# A minibinder against excinuclease ABC subunit C

The target is excinuclease ABC subunit C from Candidatus Giovannonibacteria, possibly a single domain of it: MYFVYVLQSQKDGIIHIGSTGNVEKRLLAHNAGKVSYTKHKKPWQLIYREEVRDKHRAFSLERFYKTPQGQSILKKKIESKSQA

We start from this 94-residue minibinder: SPDIEKVKKLIEEAKRAKKAGSLDFNKYAKEATNIMDSLISRKGDSVDFDLENQYREALFPLEELLKKGDPSDYKLIYDIIIEILEIAIKILRQ

Computed backbone of the complex, before any changes:
Amino acid sequence: MYFVYVLQSQKDGIIHIGSTGNVEKRLLAHNAGKVSYTKHKKPWQLIYREEVRDKHRAFSLERFYKTPQGQSILKKKIESKSQA
Amino acid sequence: SPDIEKVKKLIEEAKRAKKAGSLDFNKYAKEATNIMDSLISRKGDSVDFDLENQYREALFPLEELLKKGDPSDYKLIYDIIIEILEIAIKILRQ
């Protein structure tokens, strides 16, 4: 099982989008400072995740969410989930 | 393993380039991504998913930093390159 996940930096509010087989383990790695490109913005908060059954679709969805069109769709998904 | 030793040598070269403040990081980025793409293509489904995923996650910030072209980012660029090469070592040892 694969996930696309979104973290938000509690330091400056920037977003990190990624994919993993284990969201909890990956979040711990980011917050432990083990990832060079996210360590200076820790702590990170998980604000969204989405299950994807195929790894190639997970990679494609991650890249899509990094485009302007994908960002707009992702923002709506995050807002929808937080109001529920 | 000759593949592991080759990657270790490249890690040391990238570390020296980082310490020297070299702006020649595009060469190292290309070498690292060629190694990883070749490993993933060659090994297919035998590559651990989380290792492949960590590589693909690192590609986006690397590409954005290289596109931006700000010389002050060179240390982070080298750090990402070195992390990618360390993932290659882990794949070769799995």

The site on the target spans strands carrying Y2, Y5 and H16 through T20, a loop with S36 and Y37, and helices presenting R26, K55, F59 and K66. The binder meets it mainly with its third and fourth helices. All structures and outcomes here are computational predictions, not experimental measurements.

Each step modifies the running best. Substitutions are always in the binder, and the partners they touch belong to the target.

## The third helix and its neighbors

Step 1 changes F to L at position 49, A to L at 58 and F to M at 60. F49 nestles among the target's Y2, T20, G21, K55 and F59; the other two touch Y37 and K66, respectively. The modelled interface deteriorates. L58 keeps Y37 and M60 adds R63, but L49 retains only Y2 and K55, and the binder's I80 loses Y37. Leucine may cover too little of the patch.

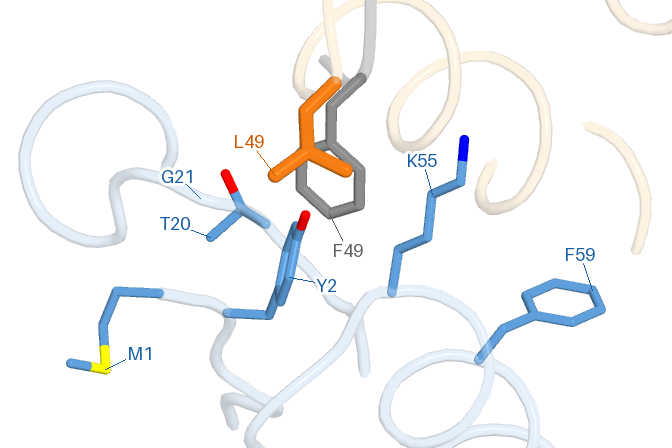
F to L at position 49 near Y2, K55 and F59, with the old side chain gray, the new one orange and target residues blue. Only one of the repeated predictions is pictured each time, with dashes for its possible hydrogen bonds; only those that persist from model to model count as bonds in the text.

Step 2 takes R to I at position 56, which rests on F59, and E to D at 83, which hydrogen-bonds to the side chain and backbone of S36. The predicted effect is about neutral, so the start remains the running best. Both replacements preserve those contacts, though the binder's A58 loses Y37. Apparently isoleucine can stand in for arginine's nonpolar stem, and a shorter acid suffices.

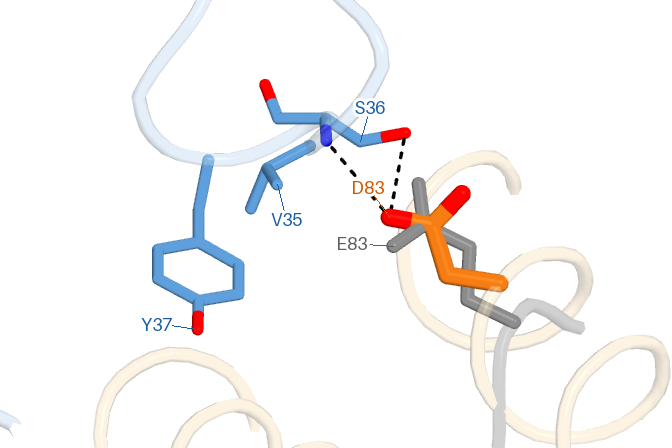
E to D at position 83, beside target S36 and Y37.

Step 3 makes E to R at position 52 and R to A at 56. Both old residues lie against F59, and E52 forms a salt bridge with K55. The calculation disfavors the pair. R52 keeps F59 but loses the bridge, while A56 only grazes E62 and K66. Either loss could be responsible.

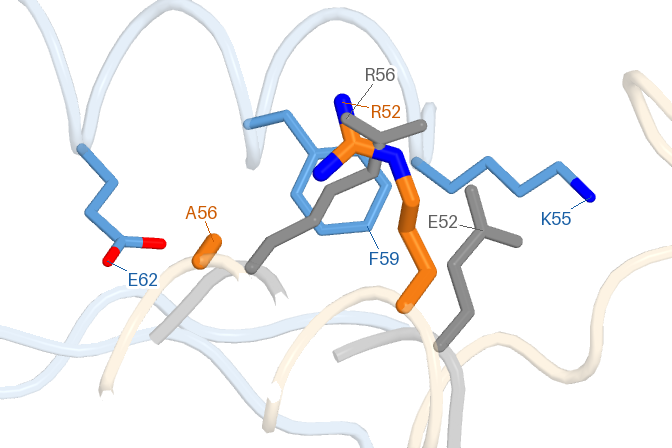
E to R at position 52 and R to A at 56, with target K55, F59 and E62.

Step 4 brings T to I at position 33, in the second helix and without steady target contact, and P to A at 61, which touches Y37. This design is predicted to bind more tightly and becomes the running best. I33 remains uninvolved and A61 keeps Y37. The binder's E57 gains a hydrogen bond and packing with Y37, while its packing on G18 and that of E83 on S36 disappear. Removing proline may relax the helix, though neither substitution is tested alone.

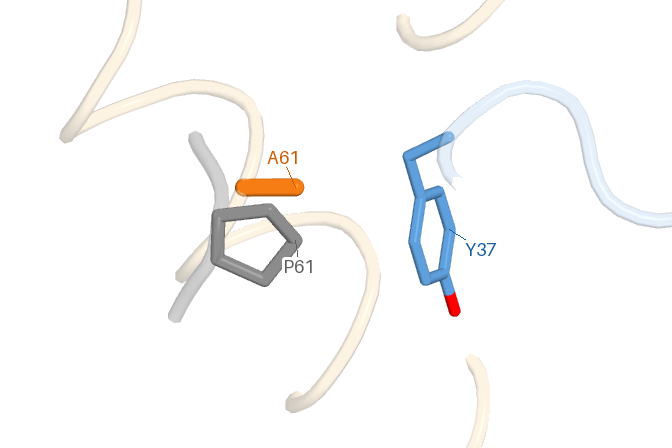
P to A at position 61, next to target Y37.

## Charged contacts and the F59 patch

Step 5 changes D to M at loop position 45 and D to Y at 79 in the fourth helix. These aspartates pair with K55 and K39, respectively. The predicted effect is strongly negative, and no reliable binding arrangement emerges. Giving up both salt bridges may be too costly.

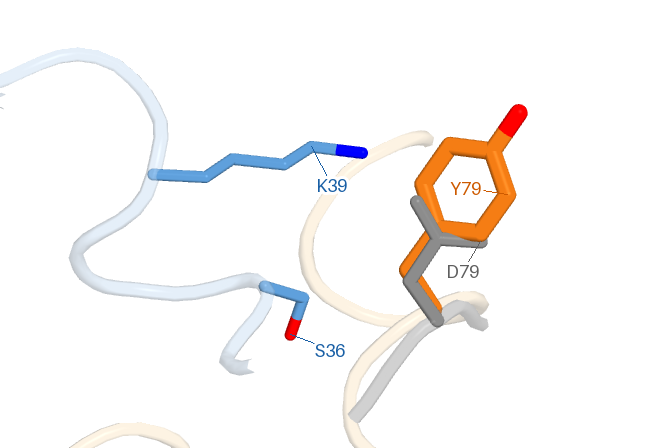
D to Y at position 79, with target S36 and K39.

In step 6 we have F to P at position 49, E to A at 52 and F to M at 60. These touch the Y2–F59 patch, K55 and F59, and K66, respectively. The combination is expected to hurt badly, and the binder cannot be placed with confidence. Proline could disturb the helix just as a ring and an acid are removed.

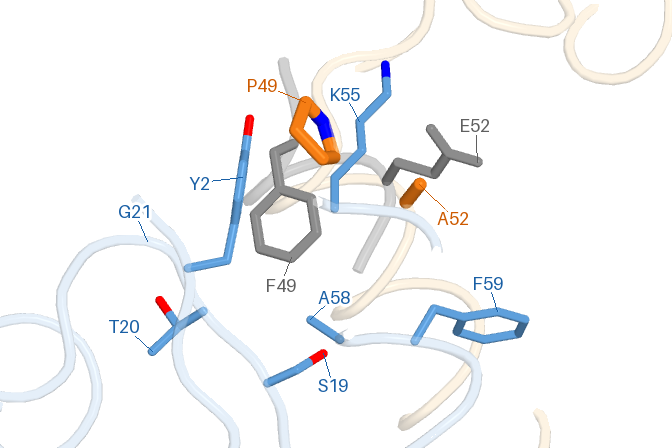
F to P at position 49 and E to A at 52, near target Y2, K55 and F59.

Step 7 makes E to P at position 57 and D to G at 79. E57 hydrogen-bonds to Y5, Y37 and the S19 backbone and pairs with R26; D79 pairs with K39. Binding is predicted to be far weaker, with no trustworthy pose. Both replacements remove charge and suit helices poorly, which may explain it.

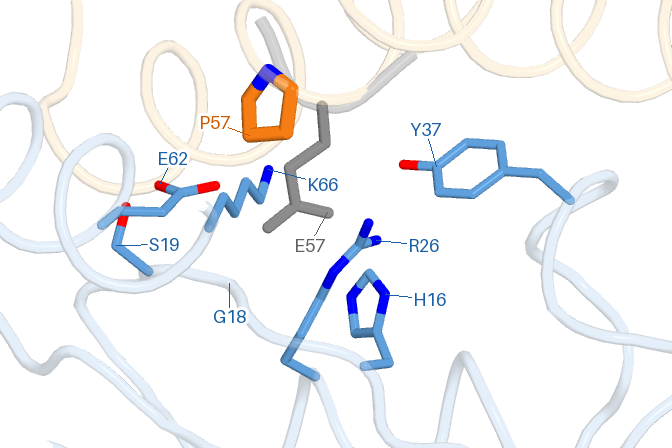
E to P at position 57, laid onto the earlier design's pose near target S19, R26 and Y37.

Step 8 revisits the aromatic patch and the K39 bridge, with F to M at position 49 and D to R at 79. The modelled interface deteriorates sharply. M49 keeps Y2, T20 and K55 but loses S19 and F59, and R79 puts a positive charge near K39. Poorer packing and repulsion probably combine.

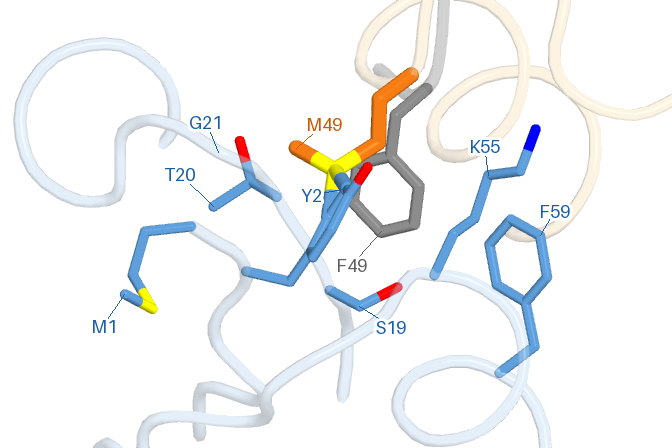
F to M at position 49, among target Y2, T20, K55 and F59.

Step 9 pairs R to A at position 56, on F59, with A to V at 61, on Y37. The calculation disfavors it. V61 still touches Y37, but A56 has no lasting partner. Uncovering F59 may matter, as may valine's lower preference for helices.

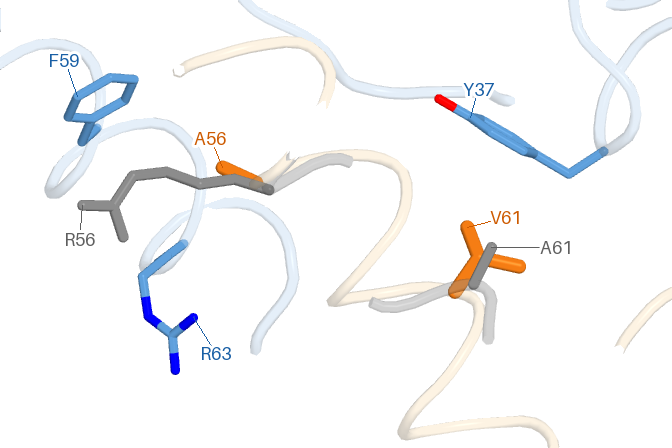
A to V at position 61 and R to A at 56, with target Y37 and F59.

## Facing the strands and Y37

Step 10 introduces K to R at position 9, D to E at 45 and N to G at 53. K9, in the first helix, has no steady partner; D45 pairs with K55; N53 hydrogen-bonds to S19 and packs against it and F59. The predicted effect is strongly positive, and all three carry forward.

R9 still has no partner, E45 only brushes K55 and H56, and G53 hardly meets S19 and F59. Yet the binder's E57 gains a hydrogen bond to H16, packs against H16 and G18, and no longer sits close to the like-charged E62. Perhaps glycine lets the helix settle better against the strand, although we cannot separate the three effects.

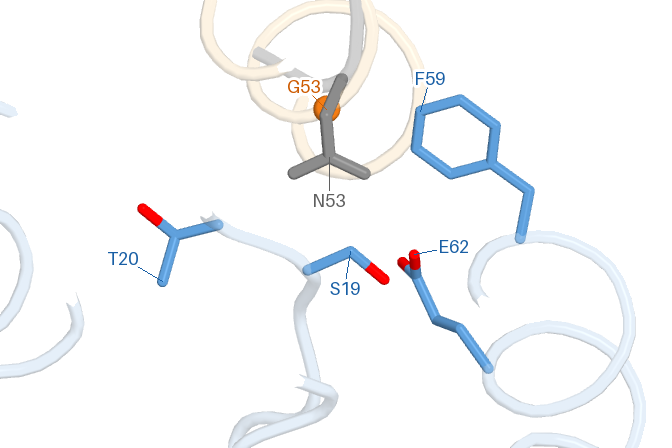
N to G at position 53, facing target S19, T20 and F59.

Step 11 changes E to K at position 52, E to Q at 57 and A to D at 58. The originals supply the K55 bridge, the network around H16 and R26, and packing on Y37, respectively. This is expected to hurt greatly. K52 retains only F59, Q57 hydrogen-bonds just to R26 and the S19 backbone, and D58 skims V35. The binder's D79 regains K39, which apparently cannot offset the lost acid contacts.

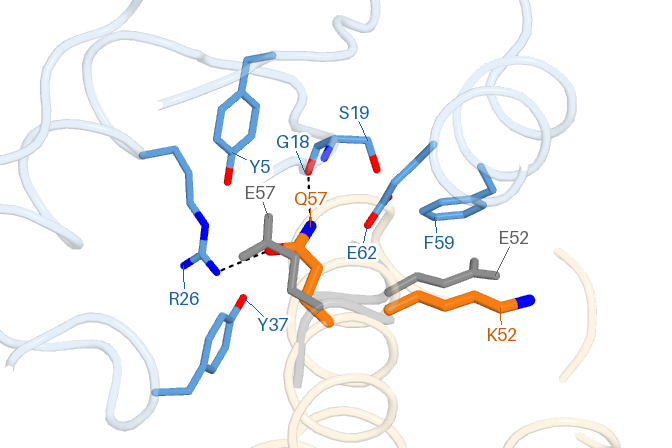
E to Q at position 57 and E to K at 52, with target Y5, R26, Y37 and F59.

Step 12 makes A to V at position 58, against Y37, and E to L at 83, bonded to S36. The calculation strongly disfavors this and finds no dependable pose. Leucine's side chain cannot hydrogen-bond, a plausible cause.

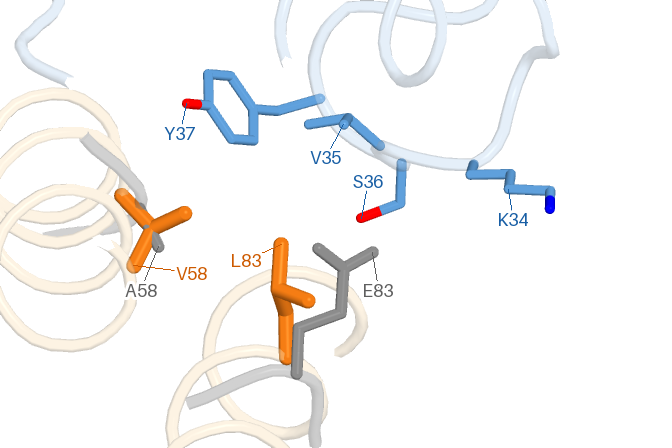
E to L at position 83 and A to V at 58, beside target S36 and Y37.

Step 13 takes E to G at position 45, E to Y at 57 and E to R at 83. E45 lightly touches K55 and H56, E57 holds its polar network, and E83 engages S36. Predicted binding weakens drastically, and the placement is uncertain. Stripping these acids probably dismantles the polar contacts.

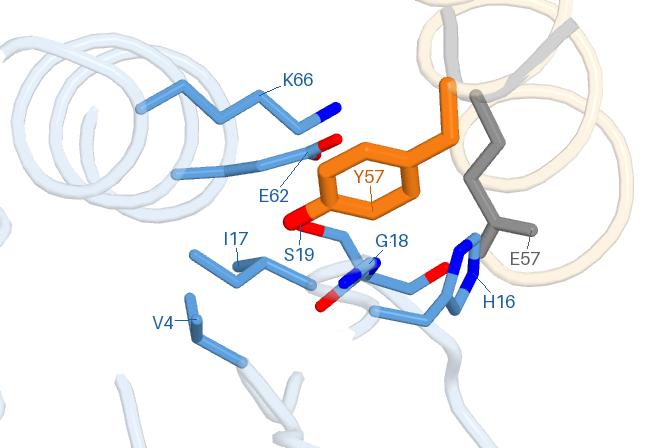
E to Y at position 57, laid onto the earlier design's pose near target H16, G18 and S19.

## Around K55, F59 and the S36 loop

Step 14 combines G to N at loop position 44, which grazes K55, with R to A at 56, which lies on F59 near the like-charged R63. The predicted effect is strongly negative. Neither replacement makes steady contact. Lost F59 packing fits the earlier alanine variants, though the loop may also need glycine's flexibility.

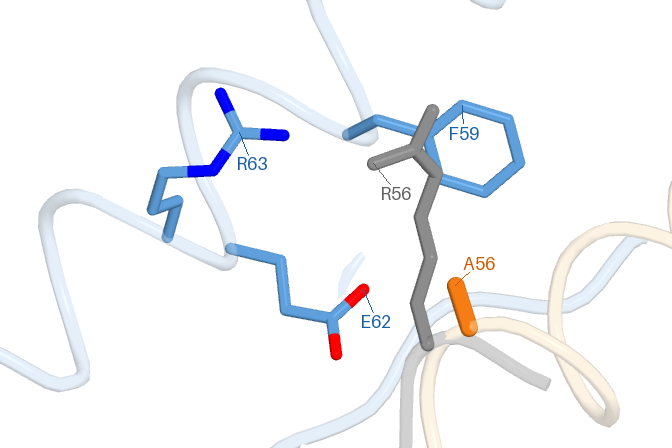
R to A at position 56, with target F59, E62 and R63.

Step 15 changes E to F at position 52, the partner of K55 and F59, and E to I at 83, the partner of S36. The modelled interface deteriorates severely, leaving no credible arrangement. Nonpolar bulk seemingly cannot replace these acids.

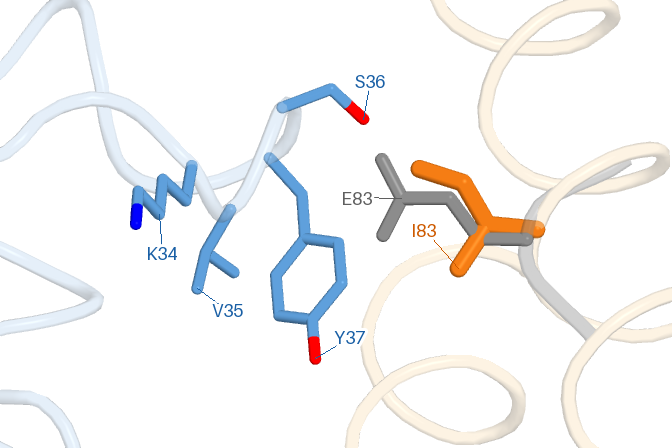
E to I at position 83, beside target V35, S36 and Y37.

Step 16 makes F to Y at position 49, G to Y at 53 and Q to Y at 54. F49 fills its patch, G53 sits lightly over S19 and F59, and Q54 rests on R26. The calculation strongly disfavors the trio, and the pose is unresolved. Crowding, especially at 53, is a reasonable guess.

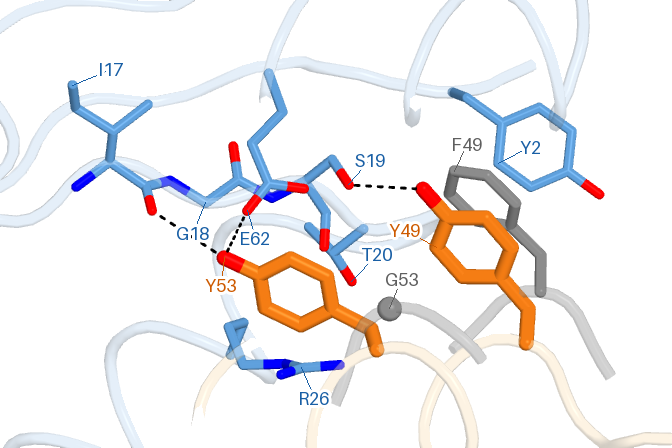
F to Y at position 49 and G to Y at 53, near target Y2, S19 and T20.

## The whole interface

The overall best comes from step 10 and carries R9, I33, E45, G53 and A61: SPDIEKVKRLIEEAKRAKKAGSLDFNKYAKEAINIMDSLISRKGESVDFDLEGQYREALFALEELLKKGDPSDYKLIYDIIIEILEIAIKILRQ

It is predicted to bind far more tightly than the start, with a confidently modelled interface.

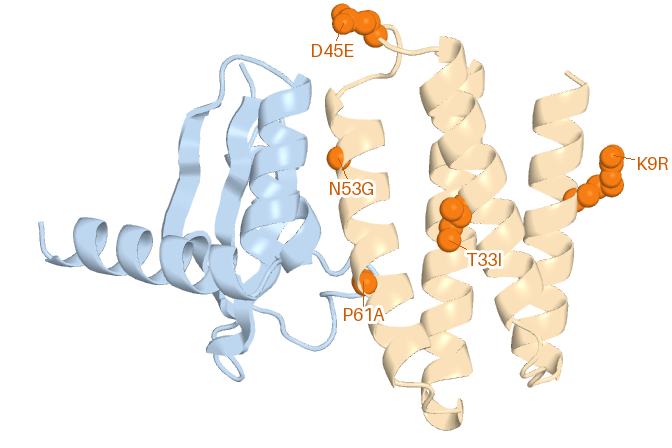
The final complex, with the target pale blue, the binder pale orange and side chains that differ from the start as orange spheres.

So what does this target want? Since substitutions come in groups, each preference is an inference. The predictions favor phenylalanine at binder position 49, spanning the target's Y2 to F59, and glutamate at 57, linking Y5, H16, R26 and Y37. They favor acids at 52 for K55 and at 83 for S36, where either aspartate or glutamate serves. Position 56 seems to need enough bulk to reach F59, while small residues suit 53, 58 and 61. The binder's D50 hydrogen-bonds to T20 and G21, and its Q54, F60, L76 and I80 complete the packing.

The predictions argue against prolines at 49 or 57, alanine at 56, bulk at 53, and replacing the acids at 52, 57, 79 or 83 with neutral or positive residues.